Substitutions in a minibinder against a bacterial methyltransferase

The target was a class I SAM-dependent methyltransferase from Bradyrhizobium japonicum.

Target sequence: MEQPSGHAENADQIAYWNGPSGQRWADRHAAQESLLGPIADVLIDRARPKPGERVLDVGCGSGATTFAFAKAVAPDGFALGLDVSDPMLSQARAFAPKGLPLDFVLADATVHPFEPVSFDLLASRFGVMFFADPVASFTNLRRALKPSGRLPPP

Starting binder sequence: GYIEELREIIKEASEAAKKYSPDNSSLKRLLKAHSGNAYISSVLFKFVEKGDFEEPLKKYRKLKKEAEDLIDEELDKLE

Here is the predicted structure of the unmutated complex.
């Protein structure tokens, strides 16, 4: 099983999401989305993605928010889903509707070498709330955003 | 200051909870945790390269712990 290169302080989160606990969460996809799906609706409503925008979806899990962002920015936009969990991303790729402008990356947001100045919108249902070192993580994520780039309003 | 911004976020989160599931107490609590953390994450994001983050970091860690506990509690109900 491939695991992402990670920031040392995120090692416990990476191990958790790639071990038995992470597989258990992936196996419970329908139950998770029953609980968390309405939060995805709020996120999309707050983020107001526009056609043509490029969206970075941090902690995308099994992909529901990435699918929604890709639909909202299609056809000329793009949504990149990023997660540390291989079992969750395997599900995201399996569930992805065909023809959407999206992709998924197995990575730790704190250290991933994002293409700089590439995204209009950085969004996350719950992923950004769990960083071990949020200053380091948001510093790295900020490099990926365009100067005009934004986070959804709370 | 960010205290006034947090008050506004709590108000907006309460209204969003009513819009999407006003009678679902589990969803309402999760929306509140999400909105609080979204606010403090936004504050950290804006100030990440500017200096002293001690107070925002304390609040971030508190909200992170509260959200972890809440999510675990609600997902345990679904098992």
């Amino acid at each position: 099983m491939e695991q992402p290169s990670g920031h040392a302080e995120n090692a416990d989160q990476i191990a958790y999401w790639n071990g038995p606990s992470g597989q258990r969460w992936a196996d419970r996809h329908a139950a998770q989305e029953s609980l968390l799906g309405p939060i995805a609706d709020v996120l999309i409503d707050r983020a107001r993605p526009k056609p043509g925008e490029r969206v970075l979806d941090v902690g995308c899990g099994s992909g529901a928010t990435t699918f929604a962002f890709a639909k909202a920015v299609a056809p000329d936009g793009f949504a990149l889903g990023l997660d540390v969990s291989d079992p969750m991303l395997s599900q995201a790729r399996a569930f992805a509707p065909k023809g959407l402008p999206l992709d998924f990356v197995l990575a730790d947001a704190t250290v991933h070498p994002f293409e700089p100045v590439s995204f209009d919108l950085l969004a996350s249902r719950f992923g950004v709330m769990f960083f071990a070192d949020p200053v380091a993580s948001f510093t790295n994520l900020r490099r990926a955003l365009k100067p005009s780039g934004r986070l959804p309003p709370p | 200051g960010y205290i006034e911004e947090l008050r506004e976020i709590i108000k907006e989160a309460s209204e969003a909870a009513k819009k999407y599931s006003p009678d679902n107490s589990s969803l309402k609590r999760l929306l509140k945790a999400h909105s609080g953390n979204a606010y403090i994450s936004s504050v950290l994001f804006k100030f990440v390269e500017k200096g002293d983050f001690e107070e925002p970091l304390k609040k971030y860690r508190k909200l992170k712990k509260e959200a972890e506990d809440l999510i675990d509690e609600e997902l345990d109900k679904l098992e």

All structures and binding outcomes here are computational predictions, and none was measured.

Trial 1. A38D, K64R and E68P together were predicted to impair binding. In the starting design, the first baseline, binder Ala38 rested against target Pro154, Lys64 against target Met129 and Phe130, and Glu68 against Phe130. The variant could not be placed reliably on the target. Proline lacks the backbone NH that a helix needs, so it may have distorted helix 3, although the other substitutions could have contributed.

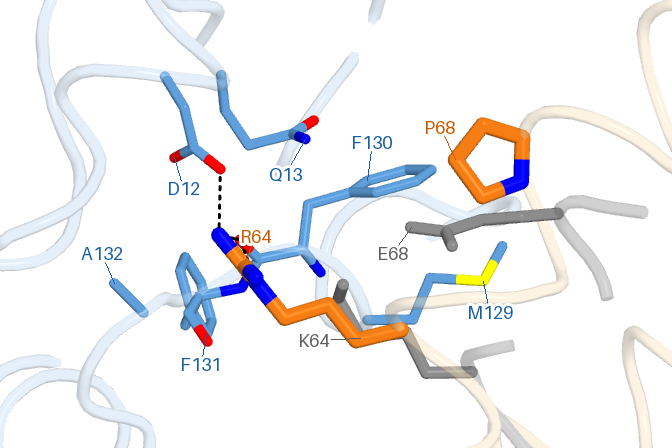
K64R and E68P near target Met129 and Phe130, with old side chains in gray, new ones in orange and target residues in blue. Here and below, any dashes link polar atoms that lie close in one sampled model; only those that persist from model to model count as bonds in the text.

Trial 2. With S41R and E79H, the modelled interface deteriorated. Binder Ser41 in helix 2 had lain against target Phe138, and the terminal Glu79 had formed a salt bridge with target Arg28. No dependable binding mode emerged. Histidine cannot replace that negative charge, but fitting a long, charged arginine beside the Phe138 ring may have been the greater difficulty.

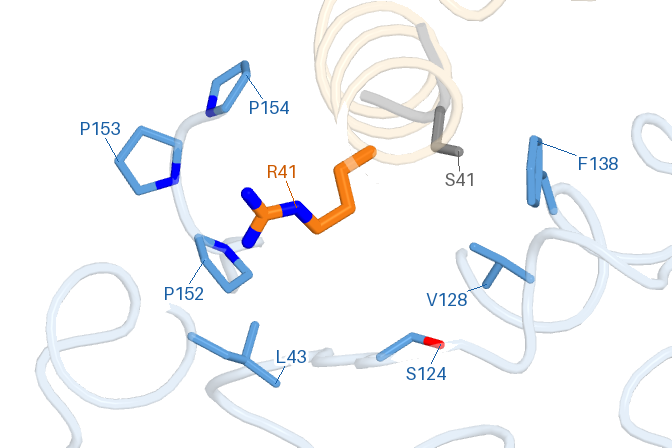
S41R with target Val128, Phe138 and Pro154.

Trial 3. L31N, F53L and L57V were predicted to be harmless, with no clear gain, so the baseline stayed. Binder Leu31 had contacted target Ile39 and Val42, whereas asparagine only grazed Ile39. In helix 3, Leu53 kept the contact with target Val135, while the shorter Val57 lost Val135 but kept Pro134. The binder shifted, bringing its Leu30 against target Ile39 and Phe126, which may have offset the lost contacts.

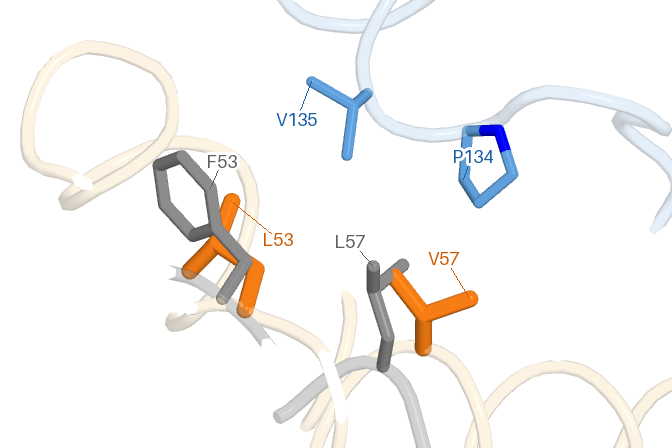
L57V and F53L with target Pro134 and Val135.

Trial 4. Combining I9V, Y20W and F45Q gave a predicted loss. In helix 1, binder Ile9 had only brushed target Pro154, and Tyr20 had leaned on target Val42. Phe45 in helix 2 had nestled among target Phe138, Arg142, Leu145 and Leu151. The variant's position was uncertain. Polar glutamine seems a poor replacement for a ring in that largely hydrophobic pocket, though it was not tested alone.

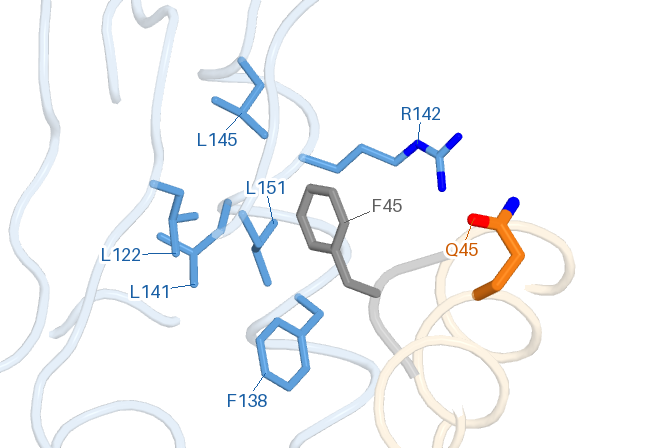
F45Q overlaid on the earlier design's pose, with target Phe138, Arg142, Leu145 and Leu151.

Trial 5. N37D and S41D were predicted to diminish binding. Binder Asn37 and Ser41, a turn apart in helix 2, had touched target Met129 and Phe138, respectively. The new complex was too uncertain to read contacts from. Carboxylates are costly to strip of water, and these nonpolar partners would presumably offer little in return.

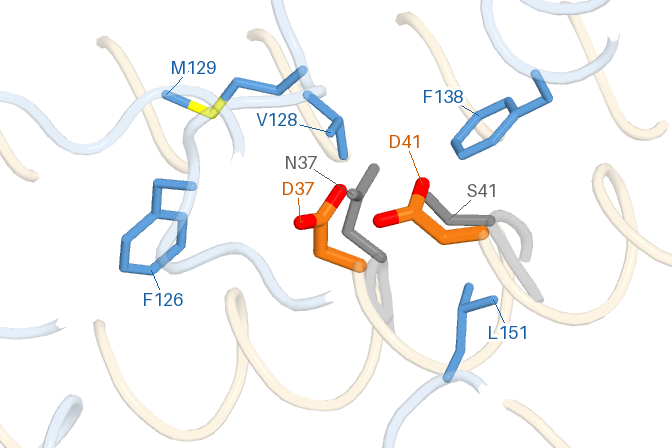
S41D and N37D with target Val128, Met129 and Phe138.

Trial 6. The pair Y20K and Y39F was predicted to be harmful. Binder Tyr20 had covered target Val42, and binder Tyr39 had met target Pro154. No reliable arrangement was found for the variant. Lysine replaced a flat ring with a flexible, charged chain, while phenylalanine removed only a hydroxyl; their effects could not be separated.

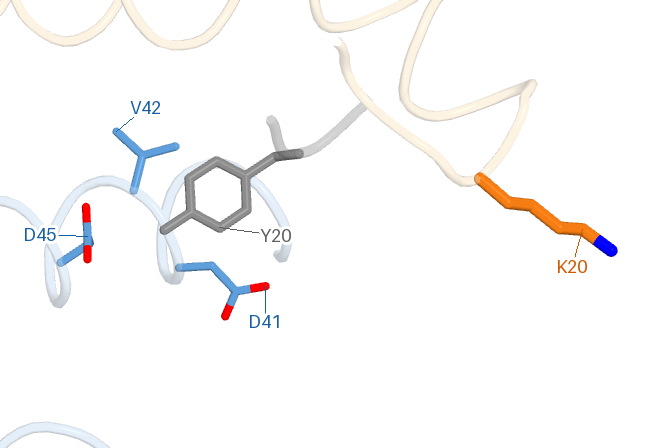
Y20K overlaid on the earlier design's pose, with target Asp41, Val42 and Asp45.

Trial 7. The modelled interface deteriorated with Y20F and Y60L. Binder Tyr60 in helix 3 had hydrogen-bonded to the target backbone from Val128 to Phe131 and pressed against Val128, Met129 and Pro134. Leucine cannot make those bonds, while phenylalanine at binder position 20 kept a ring suited to target Val42. The variant had no trustworthy placement, so the cause remained open.

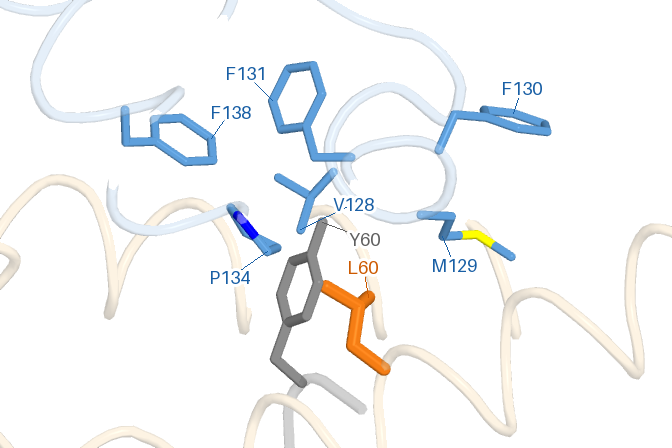
Y60L with target Val128 to Phe131 and Pro134.

Trial 8. L44Q with V48S was predicted to impair binding. In helix 2, binder Leu44 had contacted target Pro134 and Phe138, and Val48 had contacted target Val135, Phe138 and Thr139. The variant found no convincing fit. Both substitutions put polar groups against a mostly hydrophobic surface, which probably made burying it less favorable.

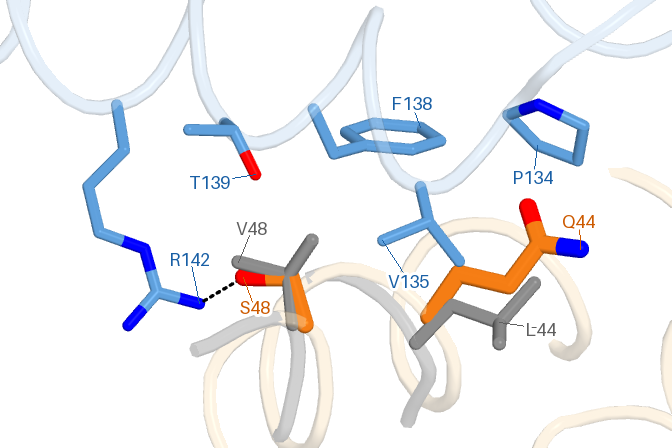
V48S and L44Q with target Pro134, Val135, Phe138 and Thr139.

Trial 9. A predicted loss followed L27Y, A33R and L78I. Binder Leu27 had rested on target Pro38, Ala33 had scarcely reached target Met129, and Leu78 had met target Ala31 and Leu35. The variant could not be positioned with confidence. Added bulk at 27 or charge at 33 might have disturbed the seating of helix 2, and isoleucine also changed the shape near the end of helix 3.

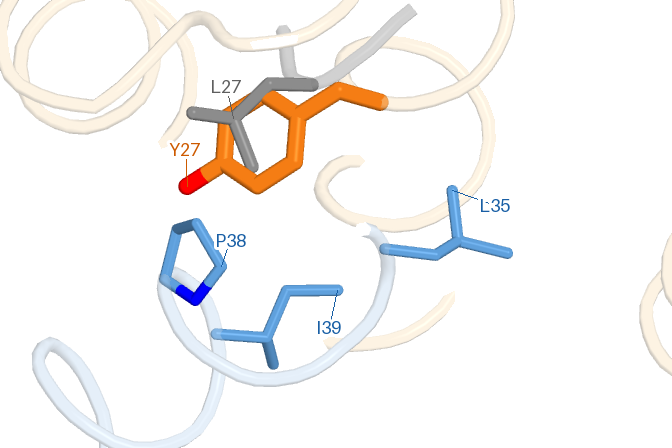
L27Y with target Leu35, Pro38 and Ile39.

Trial 10. Y60Q and E79W were predicted to be harmful. They removed the binder tyrosine that bonded to the target's Val128 to Phe131 loop and the glutamate paired with target Arg28. With no reliable model of the complex, it was unclear whether the lost contacts or the new side chains mattered more.

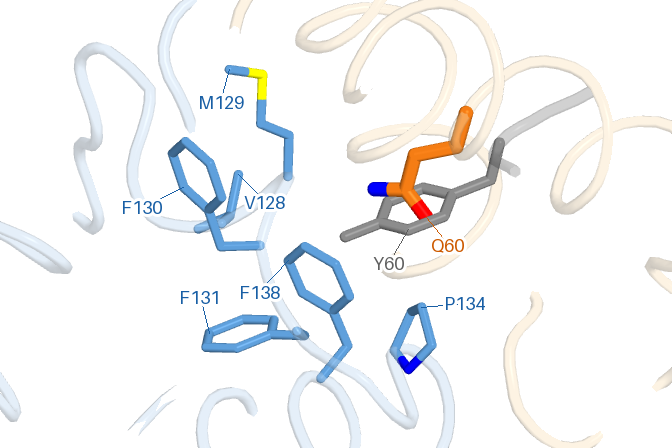
Y60Q with target Val128 to Phe131 and Pro134.

Trial 11. K46P and E68P were predicted to diminish binding. Binder Lys46 had made only glancing contact with target Arg142, and Glu68 had lain against target Phe130. The variant lacked a credible binding mode. With a proline in each of the two main contacting helices, backbone distortion seemed a likelier cause than the loss of these modest contacts.

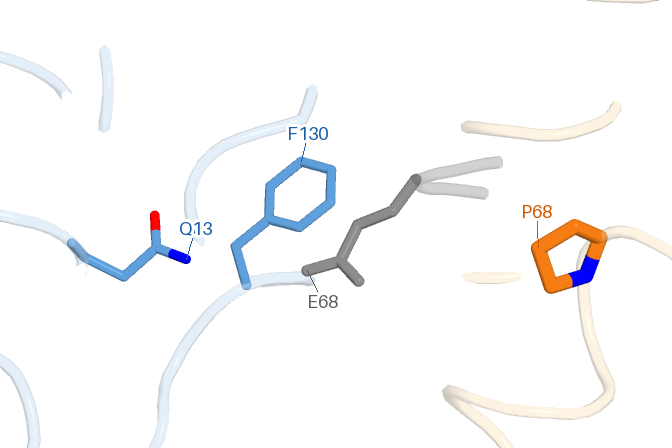
E68P overlaid on the earlier design's pose, with target Gln13 and Phe130.

Trial 12. Under N37V and S41M, the modelled interface deteriorated. The original binder residues had touched target Met129 and Phe138, and the replacements yielded no dependable complex. Hydrophobicity alone evidently did not suffice here. Methionine may have been too large for position 41, and branched valine may have fitted poorly at 37.

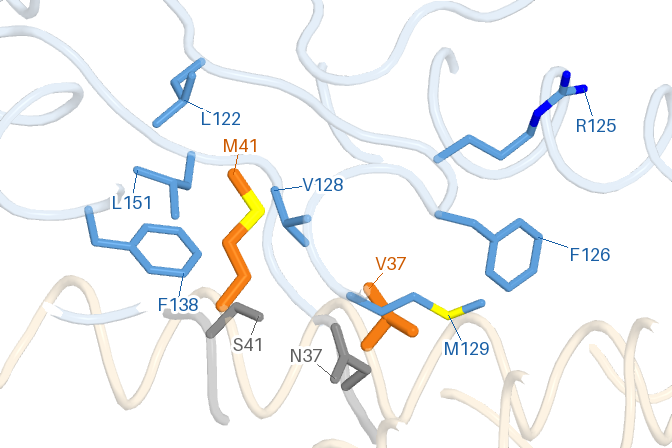
S41M and N37V with target Val128, Met129 and Phe138.

Trial 13. Y20F plus L31R was predicted to impair binding. Binder Tyr20 and Leu31 had shared target Val42, and Leu31 had also reached target Ile39. The variant's placement was unreliable. Since asparagine at 31 had been tolerated in trial 3, arginine's length and charge were more plausible problems than the absence of leucine, though Y20F could also have contributed.

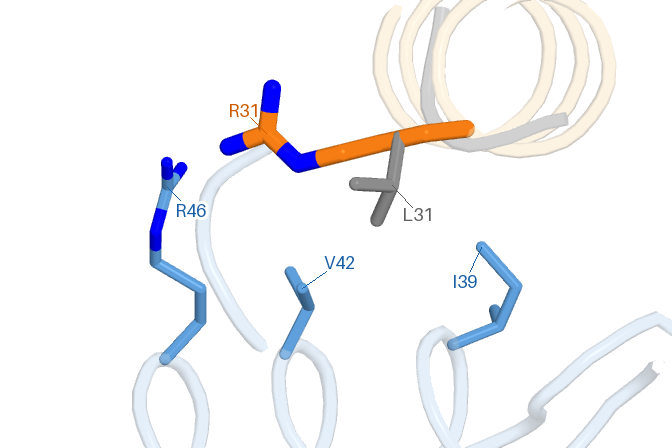
L31R with target Ile39, Val42 and Arg46.

Trial 14. Y20K and N37T produced a predicted loss. They altered the binder's contacts with target Val42 and Met129, and no clear binding mode remained. Threonine branches next to the backbone and may have suited helix 2 poorly, but Y20K had also featured in an earlier loss, so neither could be singled out.

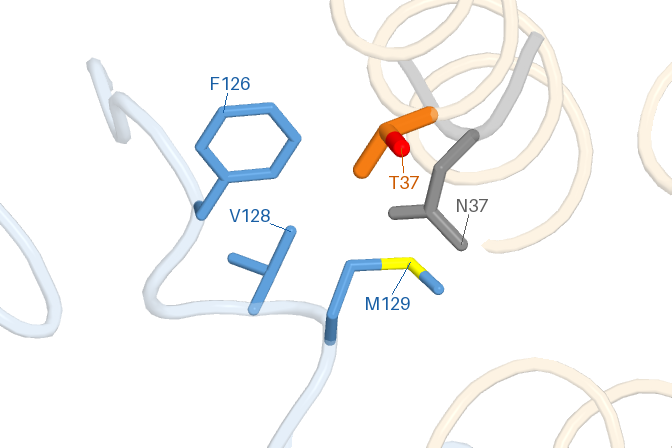
N37T with target Phe126, Val128 and Met129.

Trial 15. Y60I and E68V left predicted binding about unchanged and were not kept. Binder Ile60 made no consistent target contact, giving up the tyrosine's hydrogen bonds, while Val68 still met target Phe130. Binder His34 lost its bond to the target Arg125 backbone but gained contact with target Leu43, and Asn37 gained a bond to the target Met129 backbone. Tyr60 was therefore dispensable in this combination, and its lost contacts alone could not explain trials 7 and 10.

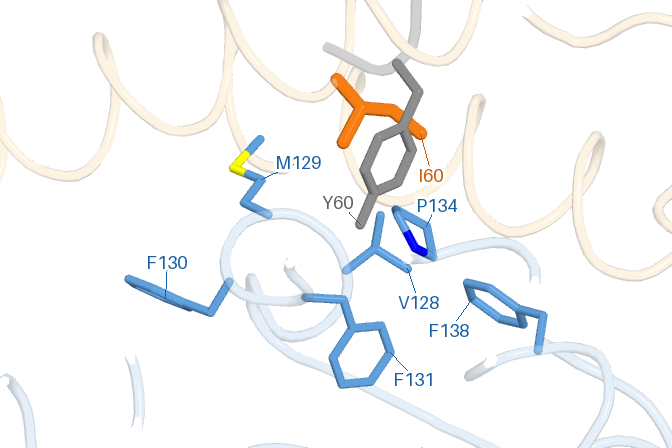
Y60I with target Val128 to Phe131 and Pro134.

Trial 16. S35I, L44W and L63M together were predicted to be harmful. Binder Ser35 and Leu63 had only skimmed target Pro154 and Met129, respectively, whereas Leu44 had sat against target Pro134 and Phe138. The variant could not be placed reliably. Tryptophan may have overfilled that site; with trial 8, this hinted that both size and nonpolar character mattered at 44.

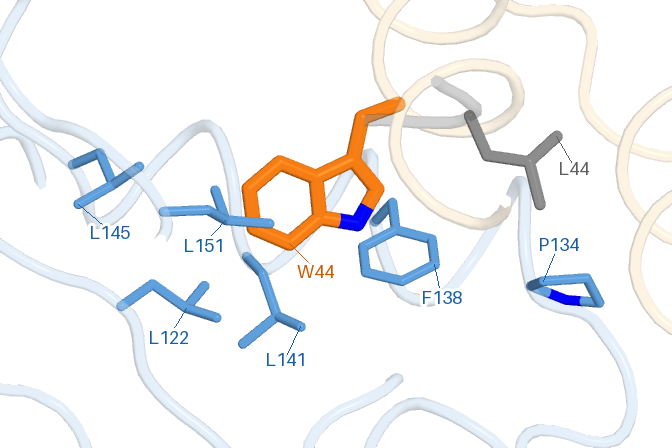
L44W overlaid on the earlier design's pose, with target Pro134, Phe138 and Leu141.

Trial 17. A38S, L75F and E79Q were predicted to boost binding greatly, and all three entered the baseline. Near the end of helix 3, binder Leu75 had contacted target Trp25 and Leu35. Phenylalanine kept both, added target Gln32 and Leu36, and made a backbone hydrogen bond with target Arg28. Binder Gln79 gave up the Arg28 salt bridge, and Ser38 left target Pro154 and only grazed Met129. The larger ring's wider reach was the likeliest source of the gain, although no variant isolated it.

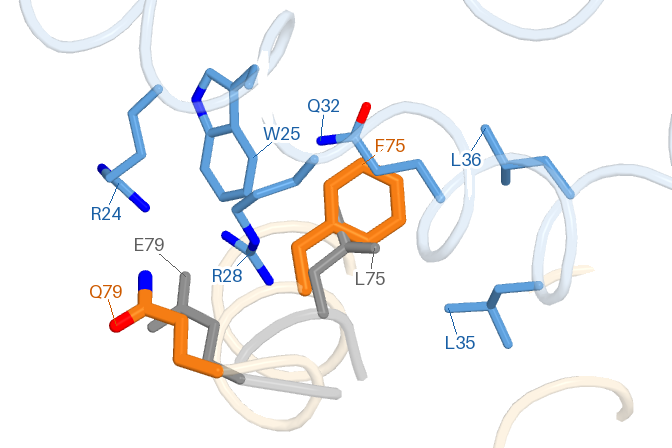
L75F and E79Q with target Trp25, Arg28, Gln32, Leu35 and Leu36.

Trial 18. Added to that baseline, A33L and S41A were predicted to improve binding further and were kept. Binder Ala33 had made no lasting contact, whereas leucine reached the target Phe126 ring. Ala41, like the serine before it, only brushed target Val128 and Phe138. Elsewhere, binder Leu31, His34 and Ile71 gained contacts with target Ile39, Leu43 and Trp25, respectively. The new hydrophobic contact at 33 and the removal of a hydroxyl from nonpolar surroundings could each have helped.

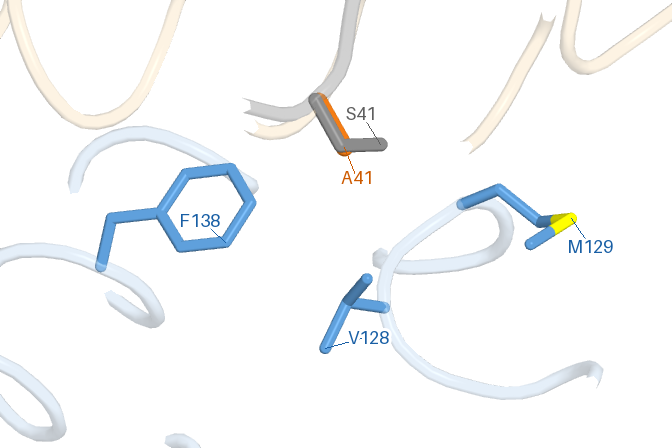
S41A with target Val128, Met129 and Phe138.

The best design carried A33L, A38S, S41A, L75F and E79Q. It was predicted to bind far better than the start, with a confidently modelled interface.

Final binder sequence: GYIEELREIIKEASEAAKKYSPDNSSLKRLLKLHSGNSYIASVLFKFVEKGDFEEPLKKYRKLKKEAEDLIDEEFDKLQ

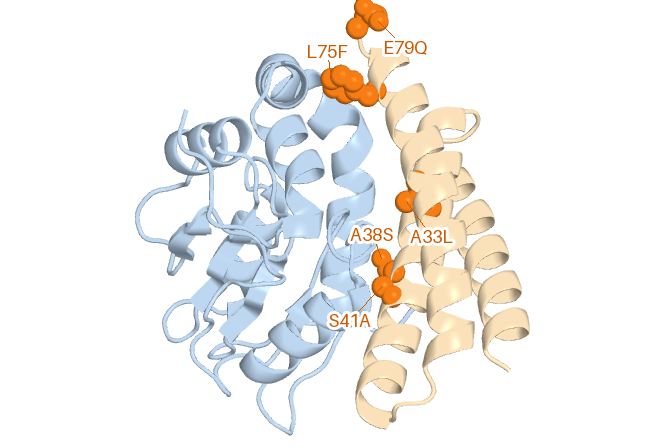
The final complex, with the target in pale blue, the binder in pale orange and side chains that differ from the start as orange spheres.

The predictions favor a largely hydrophobic binding face on helices 2 and 3. Binder Phe45 occupied the pocket formed by target Phe138, Arg142, Leu145 and Leu151, with medium-sized nonpolar Leu44 and Val48 covering target Pro134, Phe138 and Val135. Binder Leu27, Leu30 and Leu31 lined the target helix from Leu35 to Val42. The two gains favor an aromatic ring at binder position 75 beside target Trp25, leucine at 33 against target Phe126, and a small residue at 41, though each came with other substitutions.

Polar contacts appeared more negotiable. Binder His34 and Tyr60 bonded to the target backbone in the final model, but one variant lost those bonds at little predicted cost, and the best design did without the Arg28 salt bridge. Every variant that replaced binder Tyr20 or Asn37 was a predicted loss, which argues tentatively for keeping both. The predictions also disfavor prolines within the helices, charge or bulk at binder position 41, charge at 31, 33 and 38, polar replacements at 44, 45 and 48, and tryptophan at 44, all as inferences from combined substitutions.